# Side-chain swaps in a minibinder against a Janthinobacterium HPt domain

Our target is an HPt domain-containing protein from Janthinobacterium.

Here is its sequence: MQAYRHIDPAVLFQATGHDLEMFRALSQTYLDTAPAMFARVEQAVHSGATQAIVHGCHTLRGTVALLGASALVARLAELEQLVRHQGVAAPDWLAETAALLGAVEQEVCRSMLDYTGAQA

And here is our starting minibinder: SLHERLLDRLRRLRARAEGDKRDFYSKAIKRVELAGSEDAVSIQAILAMAGIDPEDDPELREIVREMEAQ

Co-folded model of the target and the binder:
């Protein structure tokens, strides 16, 4: 069972009031925006821009929470807190986050097919 | 209307934004226009998915809070 290991599409679907058209639109908006959001975090990490790292992680965390991506939410919160207290964590945190984002992306794509593909 | 005030504020924020942020605002504007809703939950979800945090702008925050109040 469990078609979804990294997201819970029911979270977003419930937030839309079970509106499939809105679910598809919001899922597509995420897919169109998330790579740029993470790229800004990566750039901020590489330049040591502490405020930009904190802000970028906070914003992205709020975004992926709507996907039910609990592990990714936890990773972003952890990075945000670490940066607030002592600067940037080791590069492996970014690599782990990138891997989770990739997995989330694949599942969001699949959820759009699962929820709206038969309804299109 | 709150919907029109929201769009107007997002457009002004886009006008002064640079790089990827301009694109974030453009995506948000597109979805708000298509939604046609003043429902606070829907608007907050649109903003979140477009990478827009209303707490970053006092006027945007006020509009969203008014939508929450009704």
């Amino acid at each position: 069972m469990q078609a979804y290991r990294h997201i819970d599409p029911a979270v977003l679907f419930q937030a839309t009031g079970h509106d499939l058209e809105m679910f598809r639109a919001l899922s597509q908006t995420y897919l169109d925006t998330a790579p740029a959001m993470f790229a800004r975090v990566e750039q901020a990490v590489h330049s040591g821009a502490t405020q930009a790292i904190v802000h970028g992680c906070h914003t992205l965390r709020g975004t992926v929470a709507l996907l039910g991506a609990s592990a990714l939410v936890a990773r972003l919160a952890e990075l945000e807190q670490l940066v607030r207290h002592q600067g940037v964590a080791a590069p492996d945190w970014l690599a782990e986050t990138a891997a989770l984002l990739g997995a989330v992306e694949q599942e969001v794509c699949r959820s759009m097919l699962d929820y709206t593909g038969a309804q299109a | 209307s709150l919907h029109e005030r929201l769009l107007d504020r997002l457009r002004r924020l886009r006008a002064r934004a640079e790089g990827d942020k301009r694109d974030f605002y453009s995506k948000a504007i597109k979805r708000v226009e298509l939604a046609g809703s003043e429902d606070a939950v829907s608007i907050q979800a649109i903003l979140a998915m477009a990478g827009i945090d209303p707490e970053d702008d006092p006027e945007l925050r006020e509009i969203v809070r008014e939508m929450e109040a009704q």

Every structure and every effect on binding that we discuss is a computed prediction, not a measurement.

## 1. K27R

We begin in the binder's second helix with K27R, and predicted affinity rises. Lysine rests against the target's D32. Arginine keeps that contact and adds a hydrogen bond to target T33, although binder M49 loses touch with target L12. Arginine's broader charged tip probably offers more ways to engage this polar patch. We carry the swap forward.

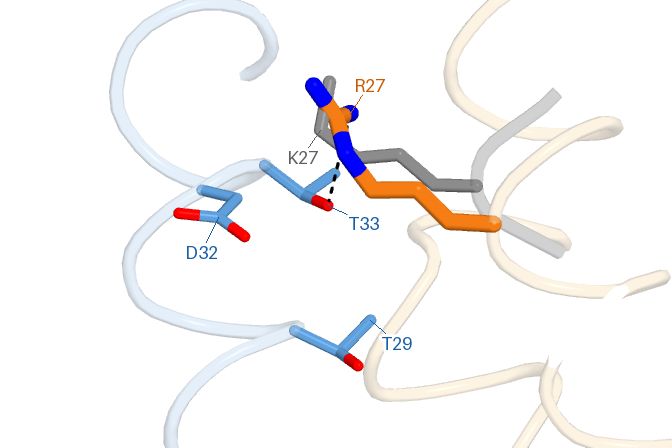
K27R beside target T29, D32 and T33, with the old side chain in gray, the new one in orange and target residues in blue. These views use one predicted model apiece and draw its polar contacts as dashes; the description keeps to bonds found in a majority of the models.

## 2. F24Y

On the same helix we try F24Y, and the predicted effect is strongly negative. In the running best, phenylalanine lies against target T33, A36 and M37. With tyrosine, the binder cannot be placed reliably, so we have no new contacts to inspect. Perhaps the added hydroxyl is costly to bury on this largely nonpolar surface.

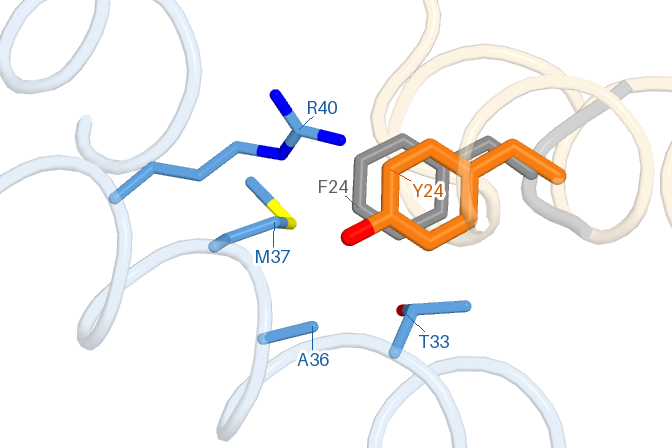
F24Y with target T33, A36, M37 and R40.

## 3. F24R

What about F24R? Predicted affinity falls far below the running best. Arginine still reaches target T33 and M37, but it loses A36 and brings a positive charge close to the target's R40. Binder K21 also loses its contact with R40. Repulsion and a poorer nonpolar fit are the likely costs, and we keep phenylalanine.

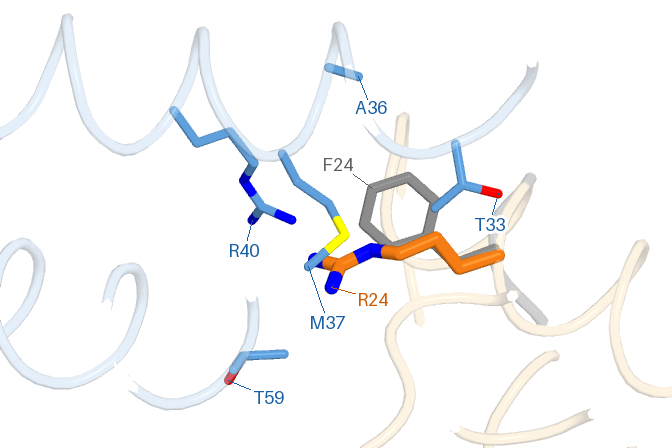
F24R among target T33, A36, M37, R40 and T59.

## 4. M49A

Moving to the binder's third helix, M49A brings a steep fall in predicted affinity. Methionine nestles among target L26, T29, Y30, T63, L66 and L67, a mostly hydrophobic pocket. The alanine design yields no trustworthy arrangement of the complex. Presumably a lone methyl group leaves too much of that pocket empty. Methionine stays.

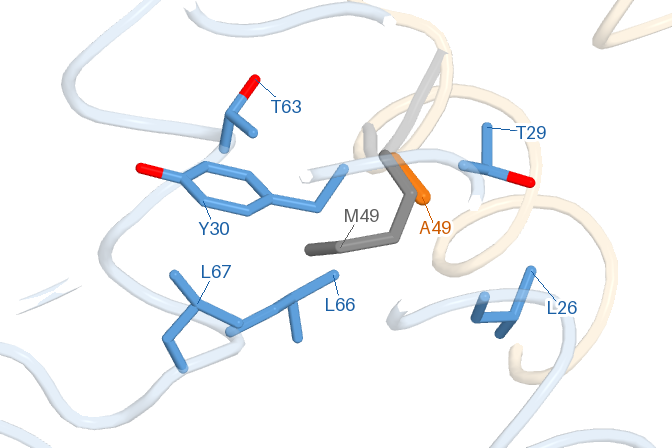
M49A laid onto the earlier design's pose, with target L26, T29, Y30, T63, L66 and L67.

## 5. F24L

Back on the second helix, F24L has a large negative predicted effect. The model finds no dependable placement, so we cannot say what becomes of the contacts with target T33, A36 and M37. Leucine is nonpolar and tyrosine is aromatic, yet neither substitutes. That suggests this site prefers a flat ring with no polar tip, and binder F24 remains.

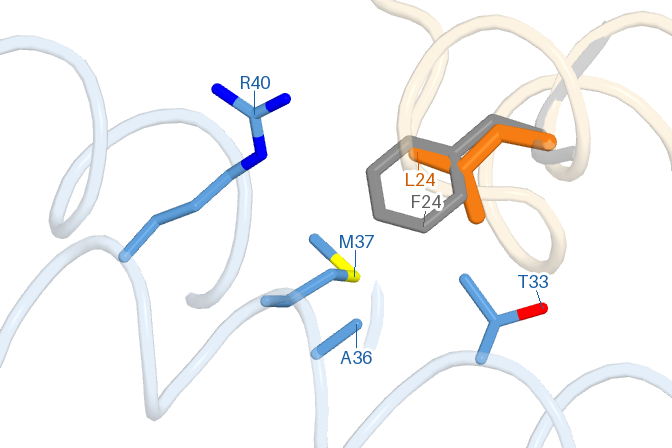
F24L superimposed on the earlier design's pose, near target T33, A36, M37 and R40.

## 6. R31D

Further along that helix, R31D reverses a charge, and the predicted effect is positive. Arginine leans on target A25, whereas aspartate contacts target L26 and hydrogen-bonds to T29.

Notice the neighbours as well. Binder R27 trades its hydrogen bond to target T33 for a salt bridge with target D32. Binder L34 meets target E21 and M22, while binder V41 leaves target A15. A shorter side chain may let the helix settle more favorably. Our running best now carries K27R/R31D.

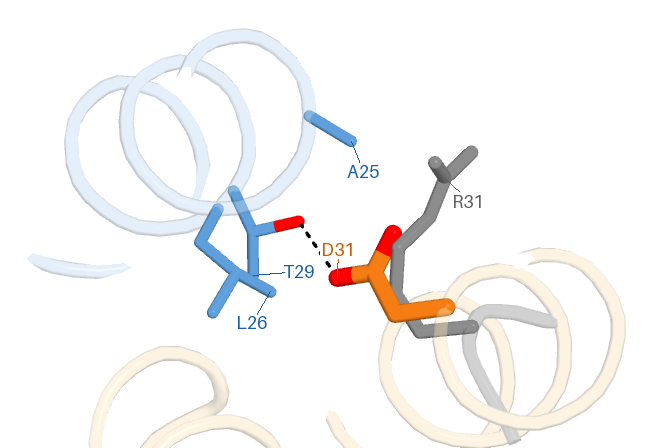
R31D facing target A25, L26 and T29.

## 7. V41I

V41I, in the third helix, leaves predicted affinity about where it was. Valine touches target T16 and M22, and isoleucine touches A15 instead. Meanwhile binder S42 loses its contact and backbone hydrogen bond with A15, and binder M49 parts from target L12. The extra carbon seems to rearrange contacts without benefit, so we keep valine.

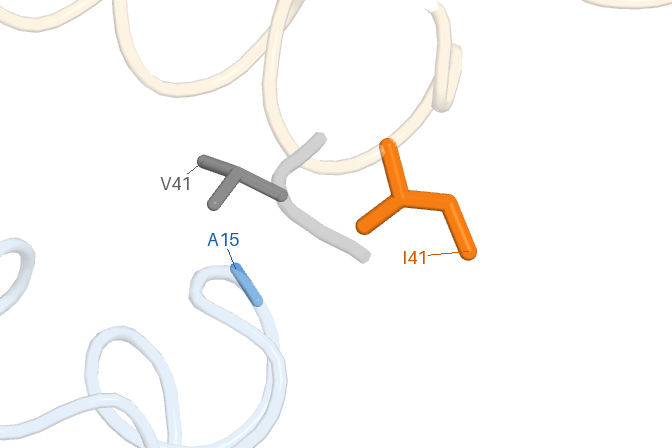
V41I beside target A15, with the old binder laid onto the new pose.

## 8. D53T

In the loop after the third helix, D53T has an essentially neutral predicted effect. Aspartate only grazes target H58 and T59, while threonine makes a hydrogen bond to T59. Why no gain? An exposed hydrogen bond may simply replace one with water. The running best is unchanged.

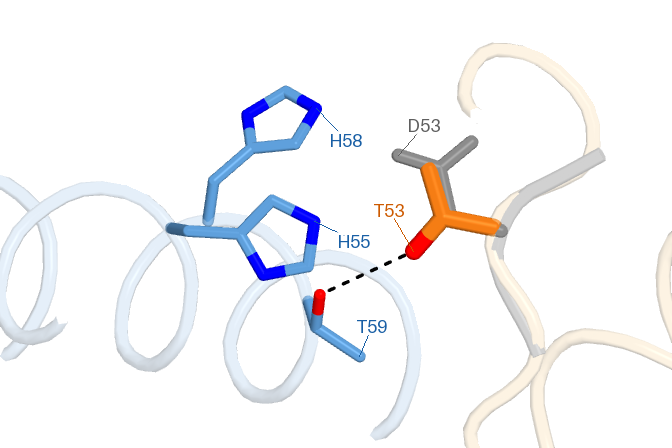
D53T near target H55, H58 and T59.

## 9. A50L

Our next design puts A50L in the third helix, and predicted affinity falls sharply. Alanine just brushes target T29 and T33, and leucine presses against both. Elsewhere, binder D20 leaves target A36 for a salt bridge with target R40, binder K21 loses R40, and binder V41 shifts from target T16 to A15.

The added contacts look attractive, but these scattered changes suggest that leucine's bulk nudges the binder out of its preferred seat. We retain alanine.

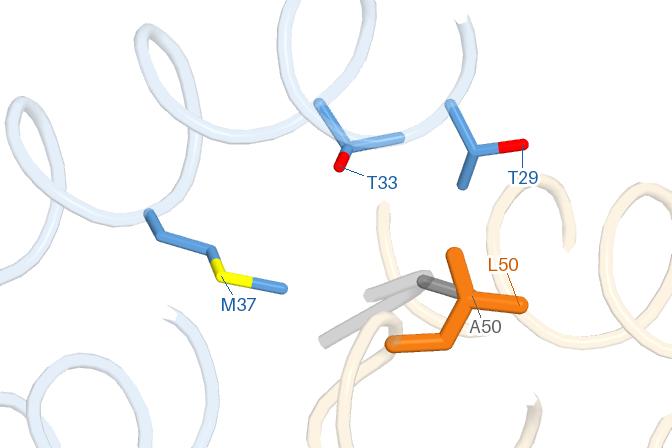
A50L with target T29, T33 and M37.

## 10. D20L

With D20L, near the start of the second helix, the predicted effect is heavily negative. Aspartate contacts target A36, and leucine reaches both A36 and R40. Farther away, binder V41 exchanges target T16 and M22 for A15, and binder S42 loses its backbone hydrogen bond to A15. Removing a negative charge near target R40 may hurt, though the contacts do not settle the cause. Aspartate stays.

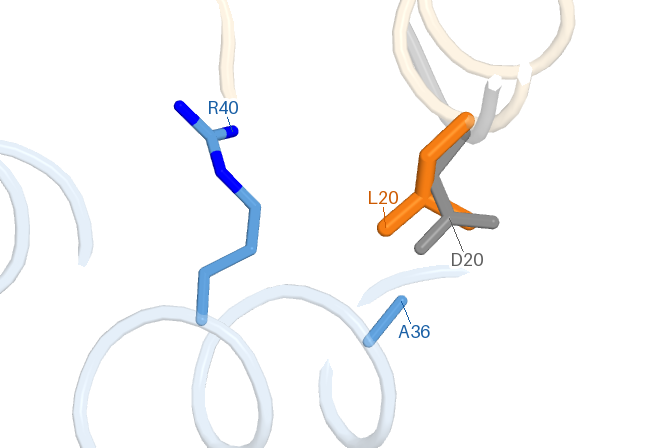
D20L next to target A36 and R40.

## 11. M49L

Now take M49L in the third helix: predicted affinity holds about level. Leucine preserves the contacts with target L12, L26, T63 and L66, and the backbone hydrogen bond to T33. It gives up target T29 and L67 and gains Y30, while binder A45 picks up target L66. Set beside the alanine design, this suggests the pocket needs hydrophobic bulk but tolerates different shapes. We keep methionine.

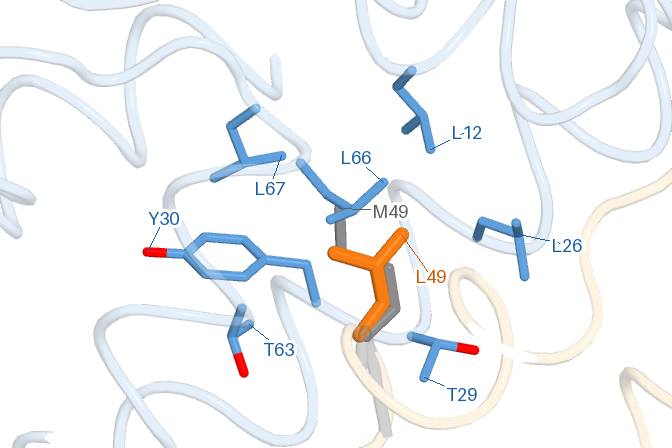
M49L amid target L12, L26, T29, Y30, T63, L66 and L67.

## 12. D53M

Returning to the loop, D53M makes little difference to predicted affinity. Methionine lies against target H58 and T59, which aspartate hardly reaches, but binder S42 loses its contact and backbone hydrogen bond with target A15. These changes may cancel, or this loop position may contribute little, as the threonine design also suggests. We leave the swap behind.

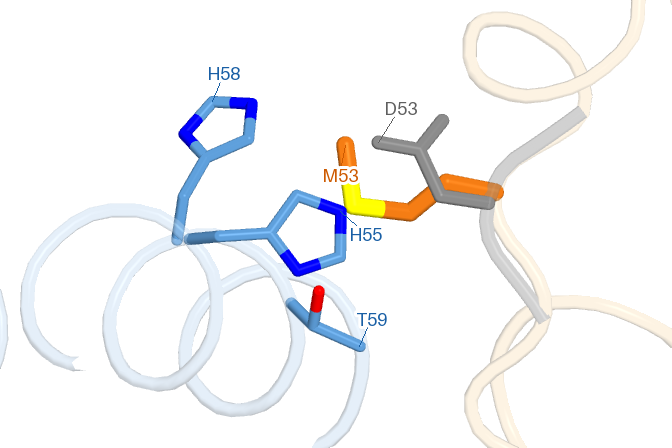
D53M alongside target H55, H58 and T59.

## 13. S42L

S42L changes the third helix, and predicted affinity rises. Serine sits against target A15, with a hydrogen bond between their backbones. Leucine gives that up and covers target T16 and M22, while binder V41 moves from those residues to A15. The larger nonpolar side chain plausibly buries this patch well enough to outweigh the lost bond. The running best becomes K27R/R31D/S42L.

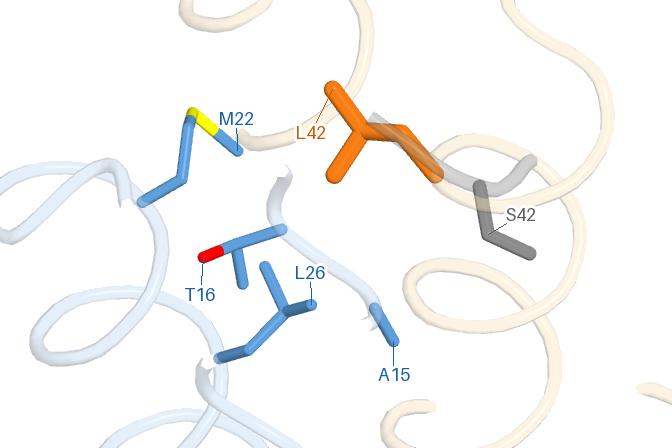
S42L with target A15, T16, M22 and L26.

## 14. V41M

Next door, the predicted effect of V41M is roughly neutral. Valine now contacts target A15, and methionine does just the same. As with isoleucine, a larger side chain appears to find nothing more of value here, so valine remains.

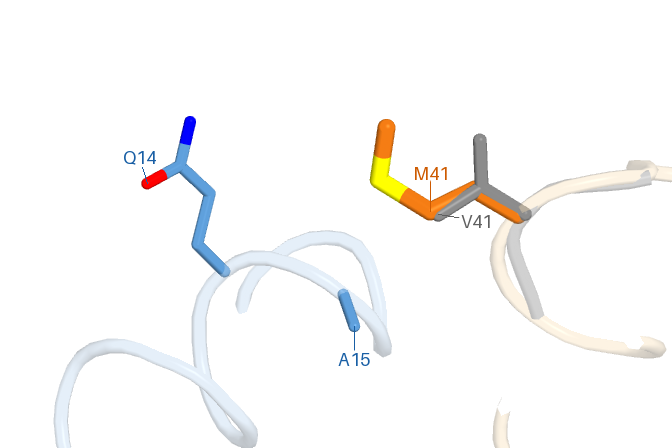
V41M near target Q14 and A15.

## 15. L34K

L34K adds a charge to the second helix, and predicted affinity scarcely moves. Leucine touches target E21 and M22. Lysine keeps both and adds A25, but shows no salt bridge with E21. Its hydrocarbon stem probably stands in for leucine, which we retain.

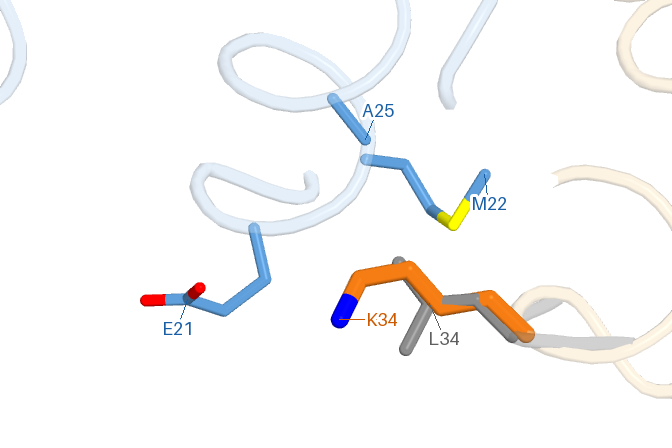
L34K beside target E21, M22 and A25.

## 16. M49L

We revisit M49L, now with binder L42 in place, and the predicted effect is again neutral. Leucine loses target T29 but holds L12, L26, Y30, T63 and L66, along with the backbone hydrogen bond to T33. Binder A45 again gains target L66. Either side chain seems to fill the pocket adequately, and methionine stays.

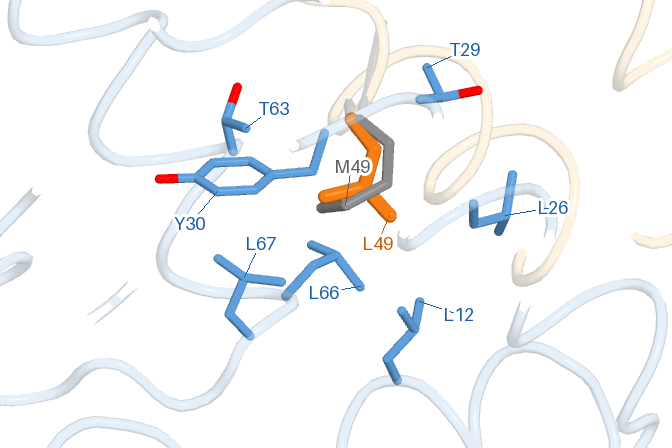
M49L surrounded by target L12, L26, T29, Y30, T63, L66 and L67.

## 17. D56E

D56E lengthens an acidic side chain in the binder's loop, with no appreciable change in predicted affinity. Aspartate rests on target H55 and hydrogen-bonds to it, whereas glutamate only skims H55 and T59. We can infer that this bond contributes little. The running best stands.

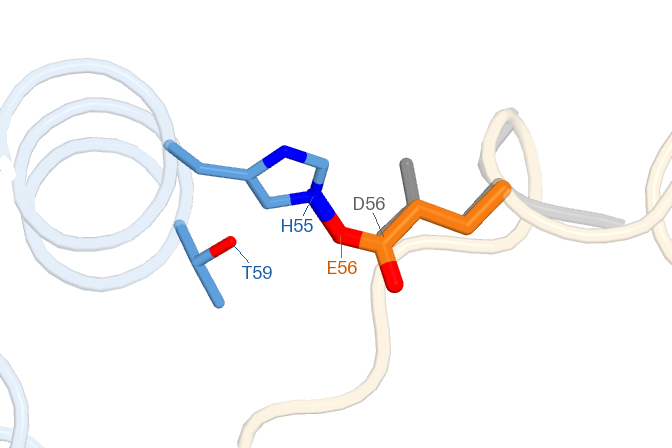
D56E with target H55 and T59.

## What this target wants

The best design overall carries K27R/R31D/S42L. Its predicted binding is far better than that of the start, and its interface is modelled with confidence.

Here is its sequence: SLHERLLDRLRRLRARAEGDKRDFYSRAIKDVELAGSEDAVLIQAILAMAGIDPEDDPELREIVREMEAQ

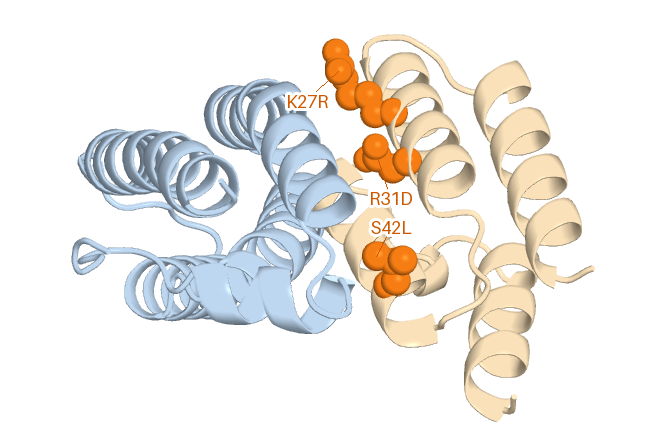
The whole final complex, with the target in pale blue, the binder in pale orange and the K27R/R31D/S42L side chains as orange spheres.

So what do the predictions favor? First, hydrophobic anchors. Binder position 24 does best with phenylalanine against target T33, A36 and M37. Position 49 takes methionine or leucine in the pocket around target L26, Y30 and L66. Leucine at binder position 42 extends the nonpolar coverage over target T16 and M22.

Second, they favor matched polar partners along the binder's second helix: arginine at 27 for target D32, and aspartate at 31 for target T29. They also favor keeping the binder's aspartate at 20 and its small alanine at 50. Binder positions 34, 41, 53 and 56 tolerate the swaps we have seen, without gaining from them.

The changes to avoid in the binder, on these predictions, are tyrosine, arginine or leucine at 24, alanine at 49, and leucine at 20 or 50, even where the new side chain touches more of the target.